Antibody Fv variants against a Kangiella AMP-binding enzyme family protein

The target was a Kangiella protein assigned to the AMP-binding enzyme family, possibly a single domain of it. The site comprised its N-terminal loop and the strand that follows, a second strand and loop bearing several acidic residues, and part of a nearby helix. All structures and binding outcomes here were computed, and none was measured.

Target sequence: MTFPDVLNKLQTDDATMVELDIDPRLQAFEGHFDSFPIVPGVIQIQWALHFFQQIFHSESSAIAWRINKVTALKFQHVIAPHSKVNLHLSFDEAKCCLTFKFNNDEHTYSSGKLFLEKS

Starting Fv, numbered sequentially along each chain: VH: QVQLQQSGPRLVRPSQTLSLTCAISGDSITKIGNRWSWIRQSPSRGLEWLGRTYYSYKWYDDYAVSVKSRITVNPDTSRNQFTLQLNSVTPEDTALYYCARSGGDDPILPYVFGYWGQGTLVTVSS VL: QSALTQPASVSGSPGQSITISCTGTSSNIGRRNFISWYQQHPDKAPKVLLYEVSKRASGVSSRFSGSKSGNTASLTISGLQAEDQADYHCSSVTGRRYVVFGGGTKLTVL

This is the structural model for those sequences.
């Protein structure tokens, strides 16, 4: 299980929120300490890009996106197994900038900006 | 173009195992994003999702709490099909059984059943 | 005893609009957007009409629309036609990822 299952999706004109099931069977937890498994920061960025491609782009062009630059990156709380976590995504097409935030009602886990380029 | 074809016995005695097969054409049981479910329908309970199996680099399954102790959904990749096994059946398991696919072309929508088998009416009686 | 409550039956005349309700809880309807509607003609498998509350499946008439208010999702059929006579089922997600259906509604076109 490379990516978490989506439990819910809300769309607005400017942004999309997906609620993710942080299943303990996720590959993100392989190779970590058994007593304290967490979702690595690089995996959170991978998830943000993955869901951006699923939500904001249909099958058109089949162009792969690459991360050119990451700014405003914050990791404030660890994401543990069995969590329900909201991923907020918004994309500025003029700047090719994907803004992401992982949170829920209790915590803000991470946030950042991914400047993307088409391959 | 995707079609689900069901087969299996239509009469099962109480305490035995109900077993049904769903053959898939026009799609692959191992395609990432596809979810393969069994759903049954009876006058007293309406439509009832029983469980699913799916491939995401490993095989995963989820089962409804009401049947979790008695159900197994098994993939067969060599025949591109999946089966339902429901153990220890009673007359309350009499229903019209469907297999169904969800996810598919939109893997972010794993709960939308776009393709269904033809249905198999299974009677549990002596 | 389904997790989602639908009226057992509704009826309407050709050309009218009718609404079928699907009532649940905050966790399976109110705050949930994976809500779908299925049409089922006699002796046929269900066919998806709507998903994500209000999005129409491919090939589904714009006469079918969906909405949600509080803990109730609604399917509205405008310009009712004889072929709309069928059973209608709502579905949502409960717990982490378990699918639940409403009890079903028989629509009779008078």
């Amino acid at each position: 299980m490379t990516f978490p299952d989506v439990l819910n999706k809300l769309q607005t004109d400017d942004a999309t929120m997906v609620e993710l099931d942080i299943d303990p069977r996720l590959q993100a937890f392989e190779g970590h300490f058994d007593s304290f498994p967490i979702v690595p920061g690089v995996i959170q960025i991978q998830w943000a890009l993955h869901f951006f491609q699923q939500i904001f782009h249909s099958e058109s062009s089949a162009i792969a996106w690459r991360i050119n630059k990451v700014t405003a990156l914050k990791f404030q709380h660890v994401i543990a197994p069995h969590s329900k976590v909201n991923l907020h995504l918004s994309f500025d097409e003029a700047k090719c900038c994907l803004t992401f935030k992982f949170n829920n009602d209790e915590h803000t886990y991470s946030s950042g900006k991914l400047f993307l380029e088409k391959s | 173009q995707v079609q689900l074809q069901q087969s299996g016995p239509r009469l099962v005695r109480p305490s035995q195992t109900l077993s049904l097969t769903c053959a898939i054409s026009g799609d692959s049981i191992t395609k990432i994003g596809n979810r393969w479910s069994w759903i049954r329908q009876s006058p007293s309970r309406g439509l009832e999702w029983l469980g699913r199996t799916y491939y995401s680099y490993k095989w995963y399954d989820d089962y409804a709490v009401s049947v979790k102790s008695r159900i197994t959904v098994n993939p067969d990749t060599s025949r591109n099909q999946f089966t339902l096994q429901l153990n220890s059946v009673t007359p309350e398991d009499t229903a019209l059984y469907y297999c169904a696919r969800s996810g598919g072309d939109d893997p972010i929508l794993p709960y939308v059943f776009g393709y269904w088998g033809q249905g198999t009416l299974v009677t549990v009686s002596s | 005893q389904s997790a989602l409550t639908q009226p057992a039956s509704v009826s309407g005349s050709p050309g009218q609009s009718i609404t079928i309700s699907c009532t649940g809880t905050s966790s399976n309807i109110g705050r949930r957007n994976f809500i779908s509607w299925y049409q089922q003609h006699p002796d046929k498998a269900p066919k998806v009409l709507l998903y994500e509350v209000s999005k129409r499946a491919s090939g589904v008439s714009s006469r079918f629309s969906g909405s949600k208010s509080g803990n109730t999702a609604s399917l509205t059929i405008s310009g009712l036609q004889a072929e709309d006579q069928a059973d209608y089922h709502c579905s949502s997600v409960t717990g982490r990822r378990y699918v639940v259906f409403g009890g079903g509604t028989k629509l009779t076109v008078l």

In the starting model, heavy-chain CDR-H2 met target Met1, Arg25 and Glu30, CDR-H1 paired with Asp5, and CDR-H3 reached Val6, Gln54 and Ile55. Light-chain CDR-L1 ran along target Val6 to Lys9, while CDR-L3 placed arginines against Asp5, Asp21 and Asp23. Each design was made from and compared with the reference, meaning the best design so far, initially this Fv.

With heavy-chain Y111V, the Fv was predicted to bind the target less avidly. Tyr111, in CDR-H3, had hydrogen-bonded to the backbone of target Val6. Valine has neither the hydroxyl nor the reach of the ring, but the variant could not be placed reliably, so which loss mattered was unclear.

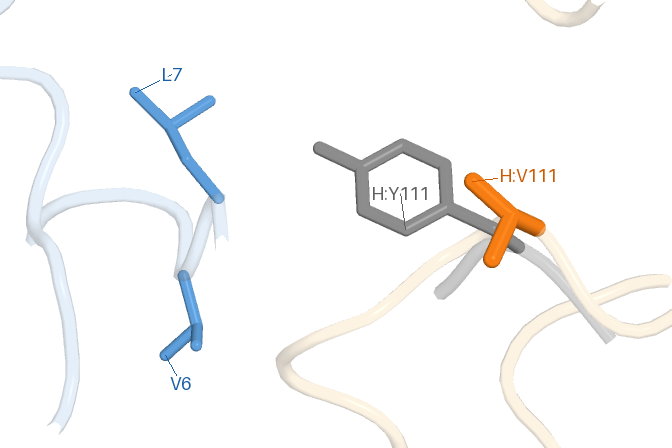
Heavy-chain Y111V laid onto the reference pose beside target Val6 and Leu7, with the old side chain gray, the new one orange and target residues blue. In every panel, a dashed line is a polar contact in that particular model; only those that persist from model to model count as bonds in the text.

Heavy-chain S56Y versus the reference: weaker predicted binding. Ser56, in CDR-H2, had shared a backbone-to-backbone hydrogen bond with target Met1. Tyrosine could in principle make the same bond, so its bulk may have crowded the target's N-terminus, though there was no dependable pose to confirm this.

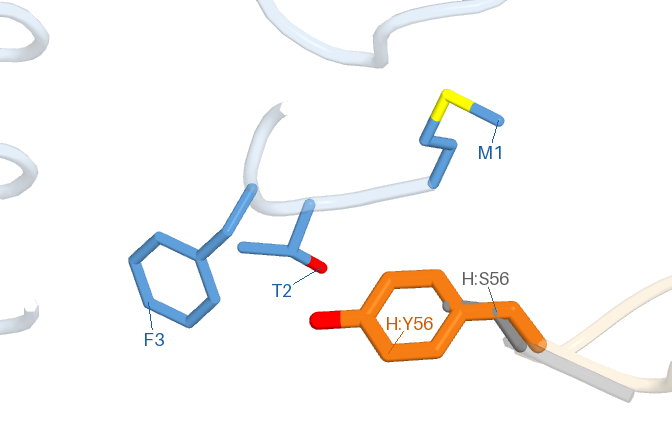
Heavy-chain S56Y beside target Met1, Thr2 and Phe3.

Light-chain R32H was tried, and binding dropped, per the model. Arg32, in CDR-L1, had hydrogen-bonded to the backbone of target Leu7. The shorter, mostly neutral histidine ring may have fitted poorly against that strand, but its contacts could not be established.

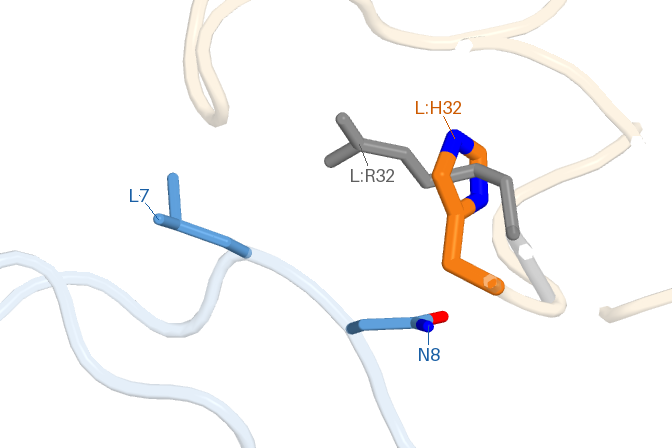
Light-chain R32H laid onto the reference pose beside target Leu7 and Asn8.

The computed affinity of heavy-chain S56Y+P107V+I108L appeared lower than that of the reference. In CDR-H3, Pro107 had rested against target Gln54, and Ile108 against Val6 and Ile55. Both replacements stayed hydrophobic but changed shape, and no trustworthy complex emerged. Because S56Y had already fared worse alone, this design said little about the other two edits.

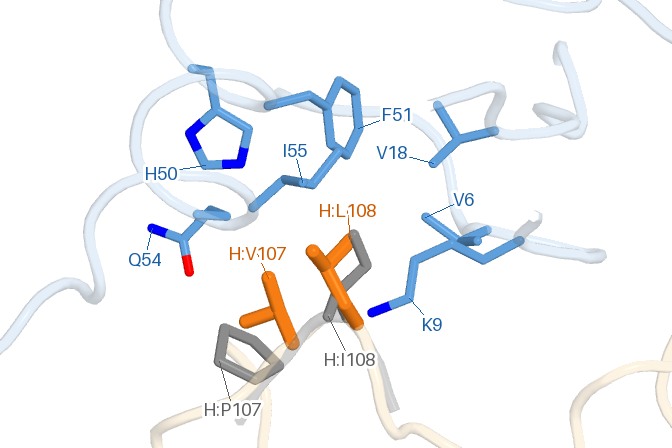
Heavy-chain P107V+I108L near target Val6, Phe51, Gln54 and Ile55.

With heavy-chain K58R and light-chain R32G+F34S, the Fv was expected to bind less tightly. Heavy-chain Lys58 had formed a salt bridge with target Glu30, while light-chain Phe34 had lain across target Val6 to Lys9, the stretch also bonded by light-chain Arg32. The variant's placement was uncertain. K58R preserved the charge, so stripping two large side chains from CDR-L1 seemed the likelier cause, although no edit was isolated.

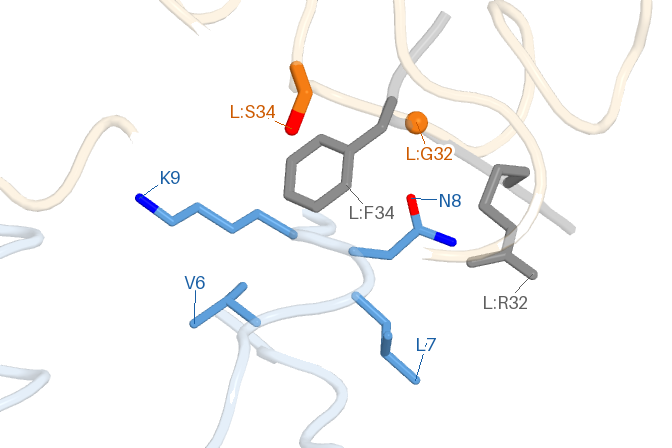
Light-chain R32G+F34S along target Val6, Leu7, Asn8 and Lys9.

Heavy-chain Y60D with light-chain R32G+R96F versus the reference: weaker in the model. Heavy-chain Tyr60 had packed against target Met1 and Arg25 and bonded to the Met1 backbone. Light-chain Arg96 had paired with target Asp21 and contacted His82. Removing two arginines and adding a carboxylate plausibly suited this acidic surface poorly, but without a credible pose the effects could not be separated. The starting Fv remained the reference.

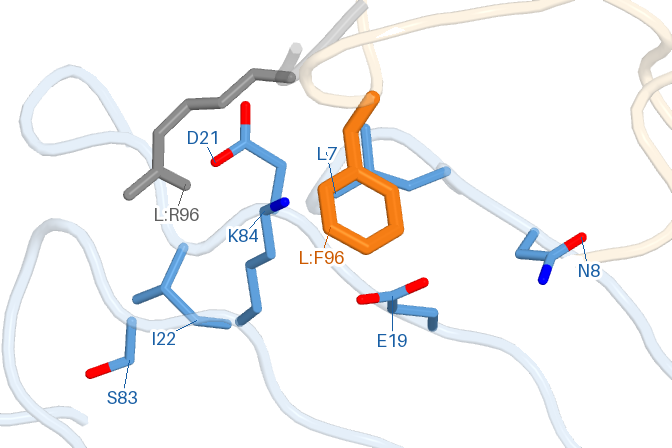
Light-chain R96F laid onto the reference pose near target Leu7, Glu19 and Asp21.

Heavy-chain Y54F was tried, and modelled binding rose sharply. Tyr54, in CDR-H2, had only grazed target Met1, Asp5 and Arg25, whereas phenylalanine packed against Met1. Salt bridges appeared from heavy-chain Arg52 to target Asp5 and from light-chain Arg32 to target Glu19, although heavy-chain Asp62 came near the like-charged target Asp23. The hydrogen bonds from heavy-chain Ser56 and Tyr111 to the target backbone were lost, as was the packing of light-chain Arg96 against target Asp21. A hydroxyl is costly to bury without a good partner, and removing it may have let the interface settle differently. This design became the reference.

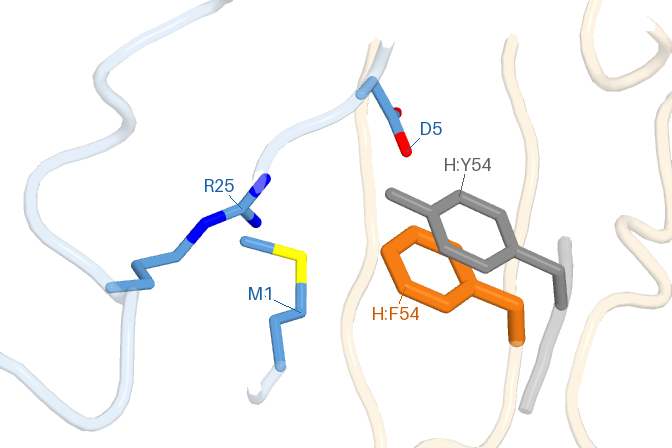
Heavy-chain Y54F beside target Met1, Asp5 and Arg25.

The predicted affinity of heavy-chain S56D was higher than that of the new reference. Serine had by now only packed against target Met1. Aspartate kept that contact and added hydrogen bonds to both the backbone and the side chain of target Thr2. A short hydrogen-bond acceptor apparently suited this spot, where the bulky tyrosine had not. The edit was carried forward.

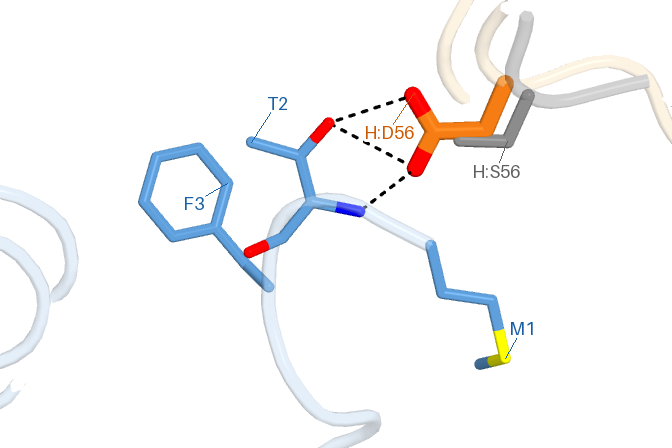
Heavy-chain S56D beside target Met1, Thr2 and Phe3.

With heavy-chain R35G and light-chain R32L+N33V, the Fv was predicted to bind far less avidly. Heavy-chain Gly35 offered nothing in place of the arginine's salt bridge to target Asp5. Light-chain Leu32 leaned on target Asn8 but gave up the bond to the Leu7 backbone and the bridge to Glu19. Light-chain Val33 kept its backbone bond to target Asn8 but exchanged a hydrogen bond to the Lys9 backbone for packing, and light-chain Phe34 stopped packing against that lysine.

Light-chain Arg97 gained packing and a salt bridge at target Asp5, and heavy-chain Asp62 no longer sat close to target Asp23, but these changes did not compensate. The combined loss of polar contacts probably explained the drop, and the reference was retained.

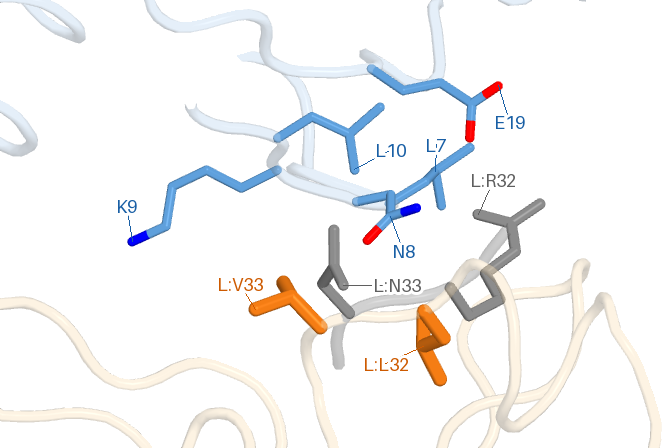
Light-chain R32L+N33V near target Leu7, Asn8, Lys9 and Glu19.

Heavy-chain D105G+I108F+P110L versus the reference: stronger, as computed. All three edits lay in CDR-H3. Ile108 had touched target Val6 and Gln54, and the larger phenylalanine extended this to Lys9 and Ile55. Leu110 packed against target Asp5, which proline had hardly reached. Asp105 had held no steady contact, and glycine merely brushed target Gln54. Heavy-chain Tyr111 also gained packing against target Leu7. Fuller coverage of the partly hydrophobic patch between loop and helix was a reasonable explanation, but no single edit could be credited. All three entered the reference.

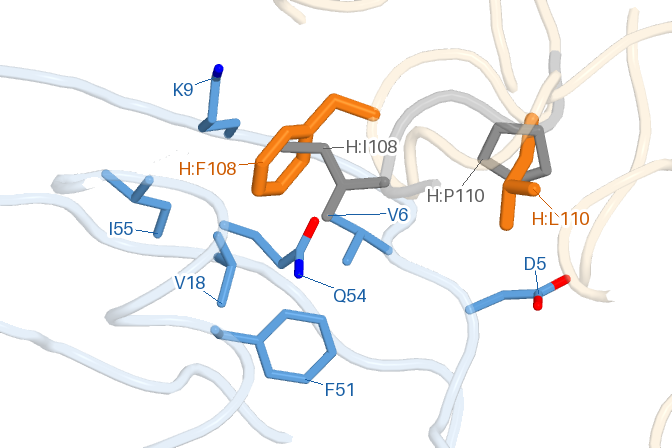
Heavy-chain I108F+P110L near target Asp5, Val6, Lys9, Gln54 and Ile55.

Heavy-chain Y57Q was tried, and binding held steady, per the model. Tyr57, in CDR-H2, had skimmed target Thr2 and Gln27, and glutamine formed a hydrogen bond with Gln27. A peripheral bond often just replaces one to water, which may be why it brought no clear gain. The edit was not kept.

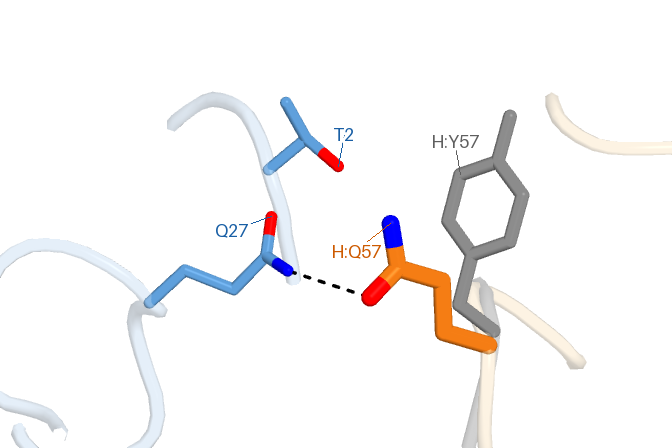
Heavy-chain Y57Q beside target Thr2 and Gln27.

The modelled affinity of heavy-chain F54N seemed about the same as that of the reference. Asparagine lost the packing against target Met1 and found no lasting partner. Heavy-chain Arg52 lost its bridge to target Asp5, and heavy-chain Tyr111 traded its contacts with target Asp5 and Leu7 for a bond to the Val6 backbone. This tolerance suggested that Y54F had helped more by removing the tyrosine hydroxyl than by adding packing, although the background had since changed. Phenylalanine stayed.

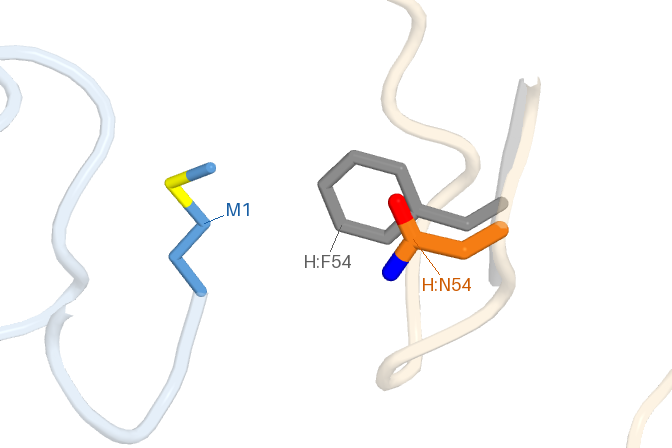
Heavy-chain F54N beside target Met1.

With light-chain R32T, the Fv was expected to bind much as before. Threonine made only glancing contact with target Leu7 and Asn8, without the arginine's bond to the Leu7 backbone or its bridge to Glu19. Heavy-chain Phe108 gained contact with target Val18. The arginine's interactions thus appeared dispensable in this reference, which was left unchanged.

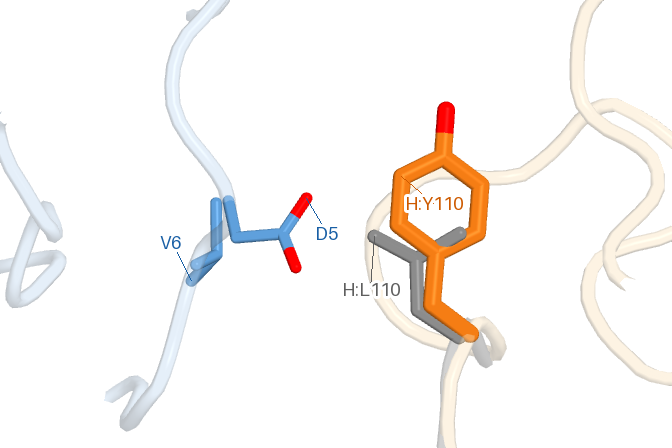
Heavy-chain L110Y beside target Asp5 and Val6.

Heavy-chain L110Y, which was tried just before that light-chain edit, versus the same reference: equivalent in the model. Leucine had packed against target Asp5, whereas tyrosine scarcely met it. Heavy-chain Arg35 lost its bridge to target Asp5, and light-chain Val93 gained packing against target Leu7. These changes may have offset one another, and leucine was retained.

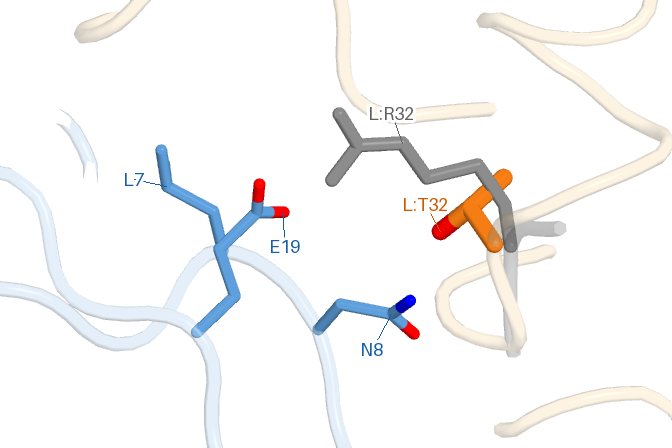
Light-chain R32T beside target Leu7, Asn8 and Glu19.

Light-chain R32E was tried, and predicted binding stayed level. Glutamate packed against target Asn8 in place of the arginine's bonds to Leu7 and Glu19, and light-chain Asn33 gained a hydrogen bond to target Asn8. Since even charge reversal was tolerated, the Glu19 bridge probably contributed little. The contacts did not explain why histidine had fared worse in the starting Fv. The edit was not adopted.

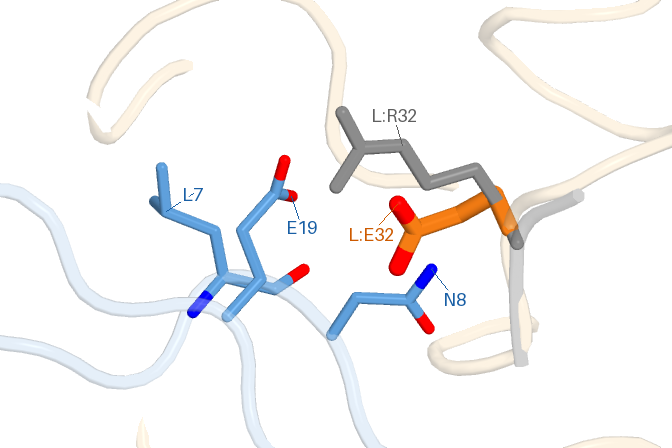
Light-chain R32E beside target Leu7, Asn8 and Glu19.

The computed affinity of light-chain R31S appeared to match that of the reference. Both residues bonded to target Asn8 through their own backbone, which likely made the side chain at this CDR-L1 position unimportant. Arginine was kept.

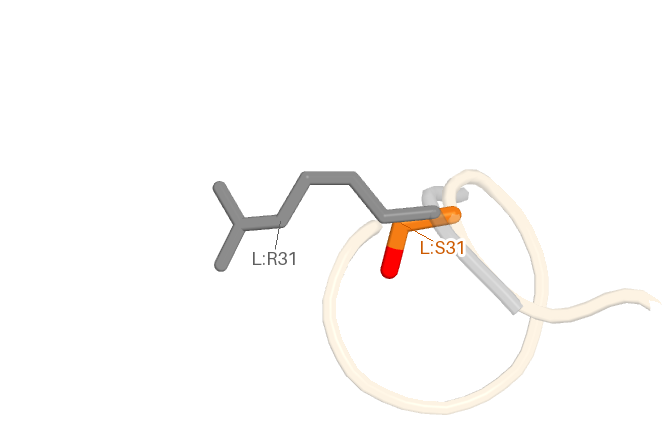
Light-chain R31S, with no target residue near enough to be drawn.

The best design overall carried heavy-chain Y54F+S56D+D105G+I108F+P110L with the light chain unchanged, and it was predicted to bind far better than the starting Fv.

Final sequence: VH: QVQLQQSGPRLVRPSQTLSLTCAISGDSITKIGNRWSWIRQSPSRGLEWLGRTFYDYKWYDDYAVSVKSRITVNPDTSRNQFTLQLNSVTPEDTALYYCARSGGGDPFLLYVFGYWGQGTLVTVSS VL: QSALTQPASVSGSPGQSITISCTGTSSNIGRRNFISWYQQHPDKAPKVLLYEVSKRASGVSSRFSGSKSGNTASLTISGLQAEDQADYHCSSVTGRRYVVFGGGTKLTVL

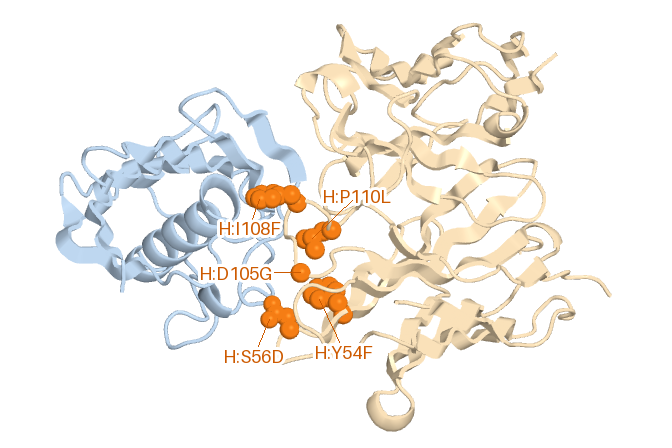
The whole final complex, with the target pale blue, the Fv pale orange and side chains that differ from the start as orange spheres.

Taken together, the predictions favored a binder that followed the target from Met1 to Lys9. At the N-terminus, they preferred phenylalanine to tyrosine at heavy-chain position 54, with asparagine later doing about as well, and a short acceptor, aspartate, at position 56 facing target Thr2. Toward the helix, they favored heavy-chain Gly105, Phe108 and Leu110 as a set, with the aromatic ring spanning target Val6, Lys9, Gln54 and Ile55.

The best model also kept aromatic residues at heavy-chain Tyr60 and Tyr111 and light-chain Phe34, and a polar light-chain Asn33 against the strand. Positive side chains met the target's acids: heavy-chain Arg35 and Arg52 at Asp5, heavy-chain Lys58 at Glu30, and light-chain Arg97 at Asp21 and Asp23. Of these Fv residues, only Tyr111 was edited alone, so support for the others was less direct. Heavy-chain positions 57 and 110 and light-chain positions 31 and 32 tolerated the single edits tried in the best design. The predictions argued against tyrosine at heavy-chain position 56, valine at heavy-chain position 111 and histidine at light-chain position 32 in the starting Fv, and against removing several polar contacts to the strand and its neighboring acids at once.